Nanobody variants against a Dabb family protein

The target is a Dabb family protein from the Terrabacteria group: MIRHVSIFTLKDGADLRQITRHLDEVRDRVPGPMMSSYGADLGLRVGNGGFATCFDFADEAAYRAWDTHPEHERIRREKIQPLLAGVQRCQFRVG

The starting nanobody, numbered sequentially along its chain, is: QVQLVESGGGVVQPGRSLRLSCAASGFTDDFTMLGWYRQAPGKQRELVAYITPGERTTNYADSVKGRFTISRDNSKNTMYLQMNSLKPEDTAVYYCAALEQLRHGVWKRHWGQGTQVTVSS

Computed backbone of the complex, before any changes:
Amino acid sequence: MIRHVSIFTLKDGADLRQITRHLDEVRDRVPGPMMSSYGADLGLRVGNGGFATCFDFADEAAYRAWDTHPEHERIRREKIQPLLAGVQRCQFRVG
Amino acid sequence: QVQLVESGGGVVQPGRSLRLSCAASGFTDDFTMLGWYRQAPGKQRELVAYITPGERTTNYADSVKGRFTISRDNSKNTMYLQMNSLKPEDTAVYYCAALEQLRHGVWKRHWGQGTQVTVSS
């Protein structure tokens, strides 16, 4: 199993509800993850990112199919990336 | 154990109709989202239609708008896909899916085994 984690750095004035709504759209339209979770940073430490995602995939092929899915690429390019100043990503094996 | 069972697939001529059914069992609560997805040979699985029960919102892939209708019978935990004006491009294995909210902000996706729809002259 592969766990994909991202931490978003948001542009000034970005609306967390917009980011959540766009991730909901990816969740609903693009097959891939076995488990999905995401949400706004709680601010428990100085220097935290603004928003995080966590998605579980059966294997690397499932991750790659999801990452390159045409609907995912469209939503990422047109709706998510315009709200972001940066993204850090990590994929690691679980179980 | 959560189970999704599709039925209603088959072989039909272009222009004809089929109705798919998806029976759900093994949940203690209602599904958060129900949907149909399809996979043609050599292609990625893609959205066909879904319902968001809390919002009563339906969404369709552009390729099926006006031809396909998704509906739900909550009393039977059953979801339907009415497929009208079928085209050869609609040939695929059709999967029903459910999104279970395990806790706030955490979702698990469940899949049926699929039903074959073949549209050929």

Nothing here is measured in a lab: the structures are computed, and each outcome reflects how a prediction model rates the interface.

The first variant combines p.Met33Ala in CDR1 with p.Arg109Asn in CDR3. Binder Met33 only grazes target Asp28, while Arg109 hydrogen-bonds to the backbone of target Arg27 and pairs backbone to backbone with target Met34. The variant scores below the starting design, which remains the current lead. Ala33 still grazes Asp28, and Asn109 keeps the Met34 pairing but bonds to the backbone of target Pro33 instead of Arg27. Losing the reach to Arg27 may be the cost, although the two substitutions cannot be separated.

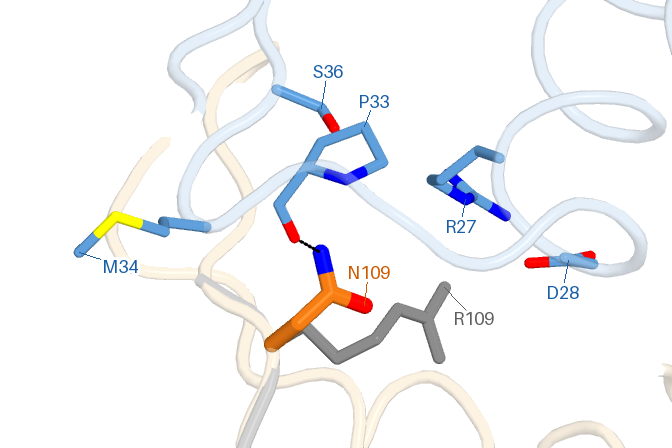
The p.Arg109Asn site with target Arg27, Pro33 and Met34, showing the old side chain in gray, the new one in orange and target residues in blue. The close-ups each come from a single predicted structure, whose polar contacts are dashed; the text goes by what most predictions agree on, which may be fewer bonds.

The substitution p.Trp107Tyr changes a CDR3 residue that lies against target Arg27, Ser36 and Tyr38 and shares a backbone hydrogen bond with Ser36. It scores below the current lead. Tyrosine retains the backbone bond and the Arg27 contact but no longer packs against Ser36 or Tyr38. A single ring probably covers too little of the target's strand.

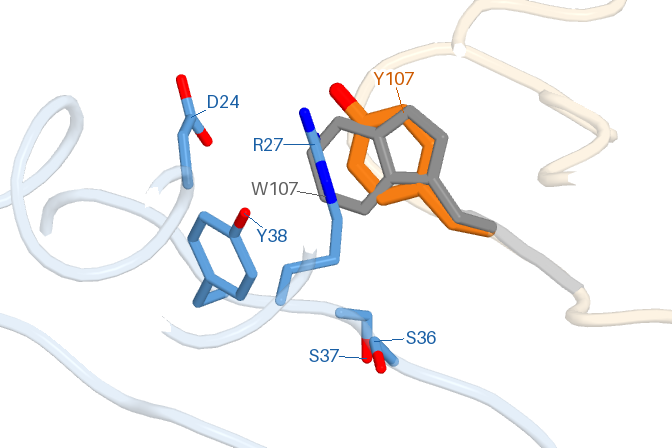
Binder p.Trp107Tyr beside target Arg27, Ser36 and Tyr38.

In CDR2, p.Tyr50Phe removes the hydroxyl from a ring that rests on target Asp28. This variant scores below the current lead. Phe50 still rests on Asp28, and binder Asn59 gains a hydrogen bond to target Arg29, so the contacts do not explain the drop. The hydroxyl may suit these charged surroundings better than a bare ring edge does.

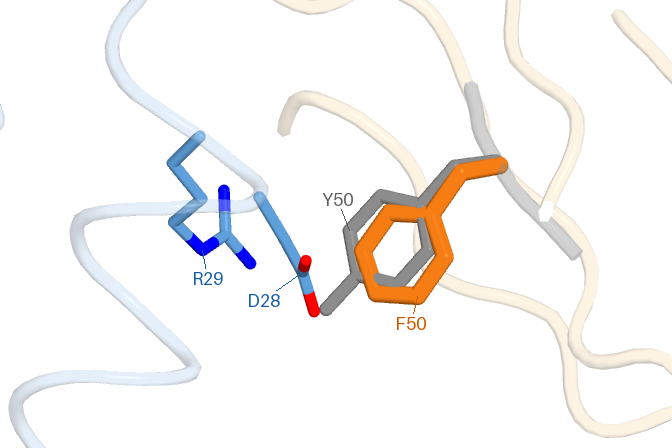
Binder p.Tyr50Phe with target Asp28 and Arg29.

Another variant pairs p.Tyr50Ser with p.Lys108Arg. Binder Tyr50 sits against target Asp28, and Lys108, in CDR3, against target Met35. Together they score far below the current lead. Ser50 has no stable contact with the target, whereas Arg108 preserves the packing on Met35. Loss of the ring is the likelier cause, but neither substitution is tested alone.

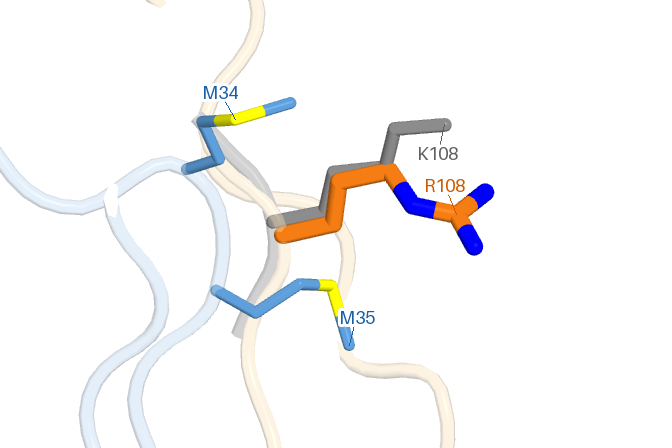
Binder p.Lys108Arg next to target Met34 and Met35.

With p.Tyr50Arg, a long, positively charged side chain replaces the ring lying on target Asp28. The result scores far below the current lead. Arg50 packs against Asp28 and forms a salt bridge with it, but also comes close to the positive charge of target Arg29, and binder Trp107 loses its packing on target Ser36. Repulsion may outweigh the salt bridge, since a charge placed beside one target residue also has to suit its neighbors.

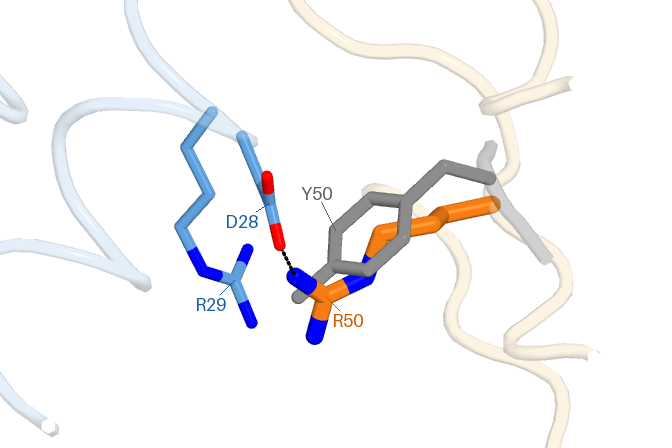
The p.Tyr50Arg site, with target Asp28 and Arg29 drawn.

The CDR2 substitution p.Asn59Tyr enlarges a residue that only brushes target Arg29. It scores below the current lead. Tyr59 now packs against Arg29, so there is more contact without any predicted benefit. The contacts leave this unexplained, though a bulky ring may be awkward to accommodate here.

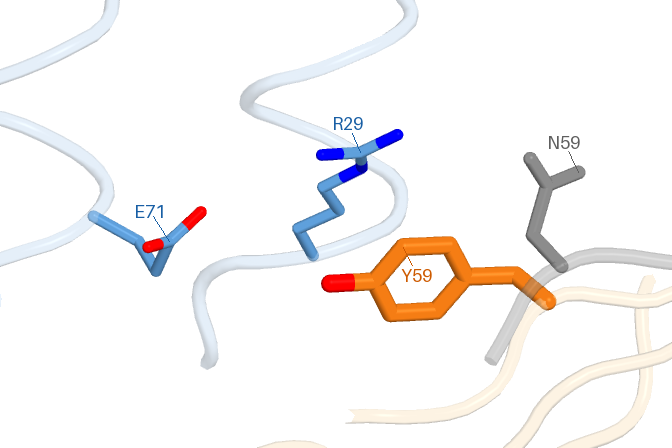
Binder p.Asn59Tyr near target Arg29 and Glu71.

In p.Tyr50His, a smaller, more polar ring takes the place of the tyrosine on target Asp28. The variant scores below the current lead. His50 maintains the Asp28 contact, while binder Trp107 stops packing against target Ser36. Taken with the phenylalanine result, this suggests that both the size of tyrosine and its hydroxyl help to seat the binder.

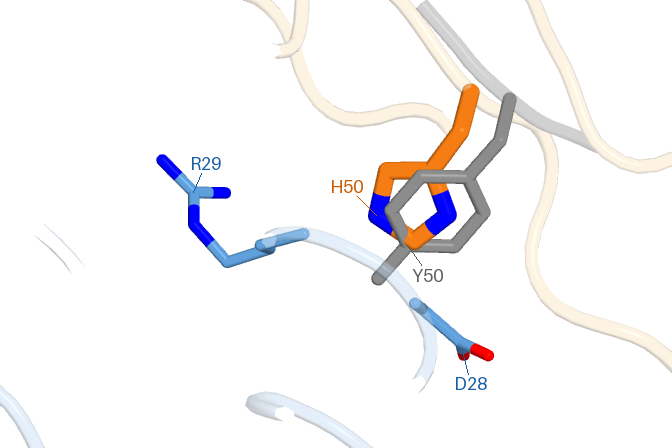
Binder p.Tyr50His alongside target Asp28 and Arg29.

The substitution p.Arg109Ile puts a branched hydrophobic residue where arginine bonds to the backbones of target Arg27 and Met34. It scores far below the current lead. The model cannot place this variant on the target with confidence, so no new contacts can be assigned. One possibility is that isoleucine is too short to reach Arg27 and offers nothing in exchange.

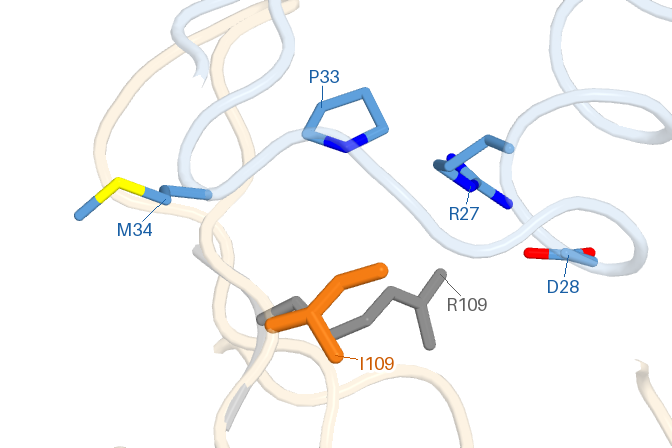
The p.Arg109Ile variant laid onto the earlier design's pose, with target Arg27, Pro33 and Met34.

At the same position, p.Arg109Trp puts a large aromatic residue in place of the arginine and its bonds to the backbones of target Arg27 and Met34. This variant scores above the current lead and replaces it. Trp109 keeps the backbone pairing with Met34 and packs against Arg27, and binder Asn59 gains a hydrogen bond to target Arg29. The indole plausibly offers reach and surface that asparagine and isoleucine lack, while also removing a positive charge near Arg27.

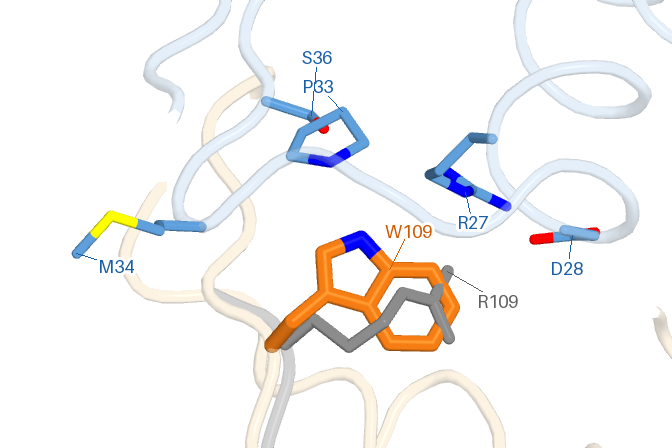
Binder p.Arg109Trp among target Arg27, Pro33 and Met34.

On the Trp109 background, p.Trp107Phe alters a residue that now contacts target Arg27, Ser36, Ser37 and Tyr38, with a backbone bond to Ser36. It scores below the current lead. Phe107 holds all of these except the Ser37 contact, and the bond from binder Asn59 to target Arg29 disappears. As with tyrosine, the smaller ring seems to fill this site less well than tryptophan.

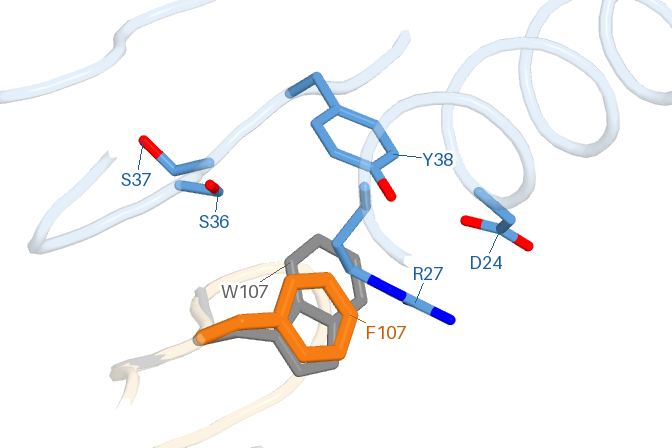
Binder p.Trp107Phe with target Arg27, Ser36, Ser37 and Tyr38.

The substitution p.Asn59Glu introduces a negative charge where asparagine hydrogen-bonds to target Arg29. The variant scores about level with the current lead and is not carried forward. Glu59 makes only glancing contact with Arg29, and no salt bridge appears despite the opposite charges. The hydrogen bond at this position therefore seems to contribute little.

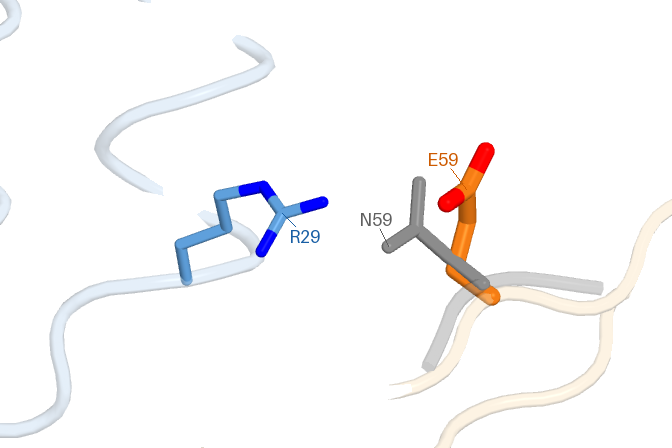
The p.Asn59Glu site and target Arg29.

Back in CDR1, p.Met33Asn shortens a side chain that, in the current lead, packs against target Asp28. The two designs score about the same, and methionine stays. Asn33 only skims target Arg27 and Asp28. Either the methionine packing is worth little, or a polar amide beside these charged residues makes up for its loss.

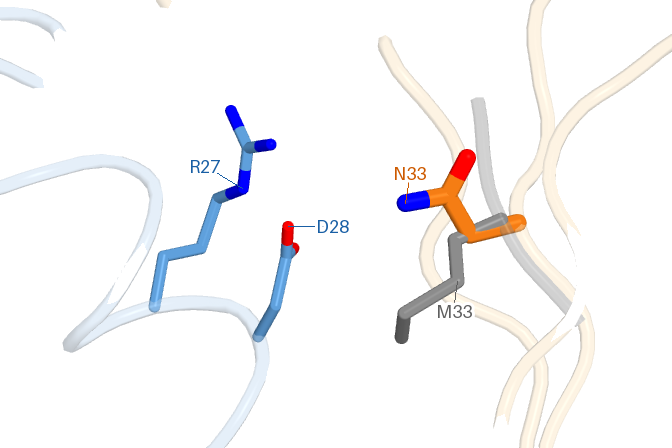
Binder p.Met33Asn near target Arg27 and Asp28.

The next variant joins p.Pro53Ser in CDR2 with p.Gly105Asn in CDR3. Binder Pro53 has no lasting target contact, and Gly105 shares a backbone hydrogen bond with target Tyr38. The pair scores above the current lead, and both substitutions are carried forward. Ser53 also lacks a lasting contact, but Asn105 packs against Tyr38, bonds to its backbone, and uses its own backbone to bond to target Ser37. Binder Trp109 gains packing on target Pro33 and Met34, while binder Asn59 loses its bond to target Arg29 and binder Val106 its contact with Ser37. A closer fit along the target's strand is a plausible reason, though an effect of Ser53 on loop shape cannot be excluded.

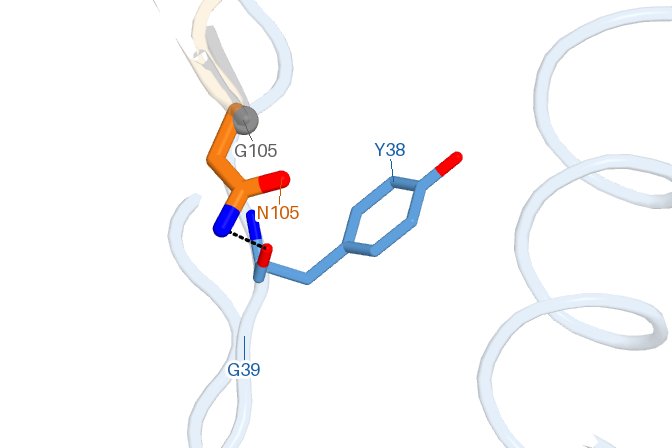
Binder p.Gly105Asn beside target Tyr38 and Gly39.

With p.Met33Leu, a branched side chain of similar size replaces the methionine resting on target Asp28. This variant scores above the current lead and takes over from it. Leu33 rests on the same residue, and binder Trp109 gives up its packing on target Pro33 and Met34, so the contacts do not account for the gain. Leucine is less flexible than methionine and may fit the space at a smaller cost in lost motion.

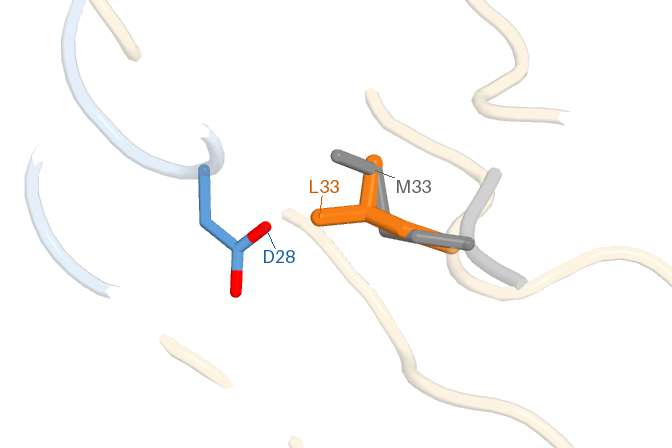
The p.Met33Leu site and target Asp28.

The substitution p.Leu33Ser then places a small polar residue where leucine lies against target Asp28. It scores below the current lead. Ser33 has no consistent contact with the target, although binder Tyr50 gains a hydrogen bond to Asp28 and binder Trp109 regains packing on target Pro33. These additions apparently do not make up for the fit of leucine.

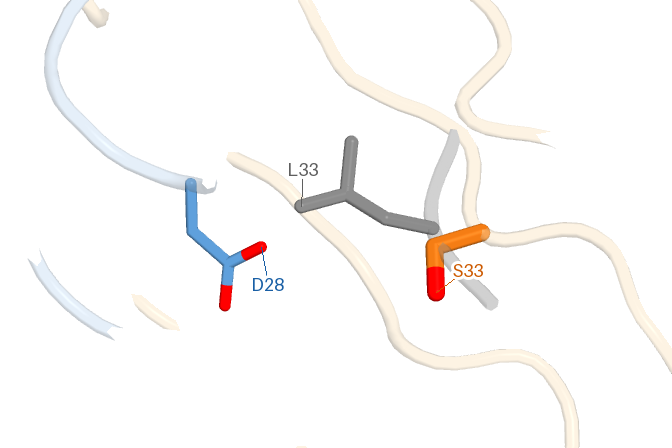
Binder p.Leu33Ser with target Asp28.

A variant within CDR2 combines p.Tyr50His and p.Asn59Gln. In the current lead, Tyr50 packs against target Asp28, and Asn59 makes no stable contact. The combination scores far below that lead. His50 only grazes Asp28, Gln59 hydrogen-bonds to target Arg29, and binder Gln44 in the framework loses a hydrogen bond to target Thr68. Histidine alone is unfavorable on the earlier background and probably contributes here, but the larger drop cannot be assigned to either substitution.

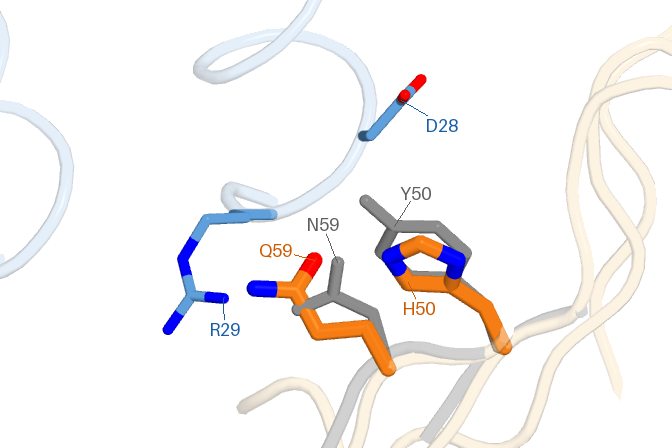
Binder p.Tyr50His and p.Asn59Gln with target Asp28 and Arg29.

The best design of the series carries p.Met33Leu, p.Pro53Ser, p.Gly105Asn and p.Arg109Trp. It scores far above the starting design, and its interface is predicted with confidence. Its sequence is: QVQLVESGGGVVQPGRSLRLSCAASGFTDDFTLLGWYRQAPGKQRELVAYITSGERTTNYADSVKGRFTISRDNSKNTMYLQMNSLKPEDTAVYYCAALEQLRHNVWKWHWGQGTQVTVSS

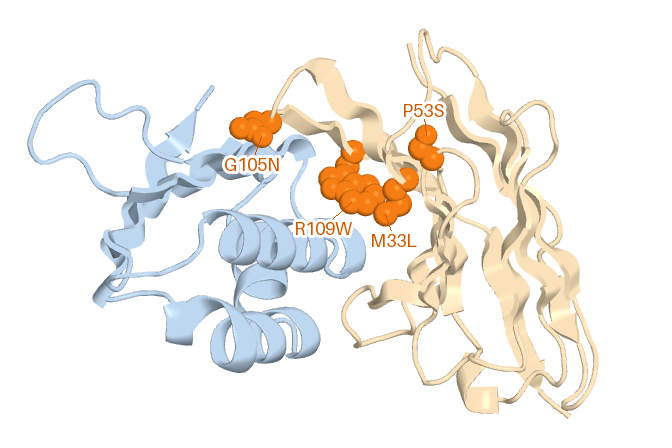
The whole final complex, with the target in pale blue, the binder in pale orange and the side chains that differ from the start as orange spheres.

The predictions favor a binder whose CDR3 runs along the target's strand from Met34 to Tyr38, held by backbone hydrogen bonds and large side chains. Tryptophan is preferred at binder position 107, where it covers target Arg27, Ser36 and Tyr38. It is also preferred at 109, where the backbone pairing with target Met34 persists even as side-chain contacts come and go. Binder Asn105, tested only together with Ser53, adds bonds at the Tyr38 end, while binder Leu102 and Lys108 cover target Met35 and binder Leu99 meets target Arg27.

Against Asp28 in the target's helix, the favored binder residues are uncharged ones that pack: leucine at 33 and tyrosine at 50. The framework also takes part, with binder Tyr37, Arg45 and Trp111 around target Pro31, binder Leu47 on target Arg29, and binder Gln44 reaching target Ala65, Thr68 and His69, although no variant tests these positions.

The predictions disfavor single rings at binder position 107, isoleucine at 109, serine at 33, tyrosine at 59 and every replacement tried at 50, notably a positive charge close to target Arg29. An extra hydrogen bond or salt bridge to target Asp28 or Arg29 is not, by itself, a sign of stronger predicted binding.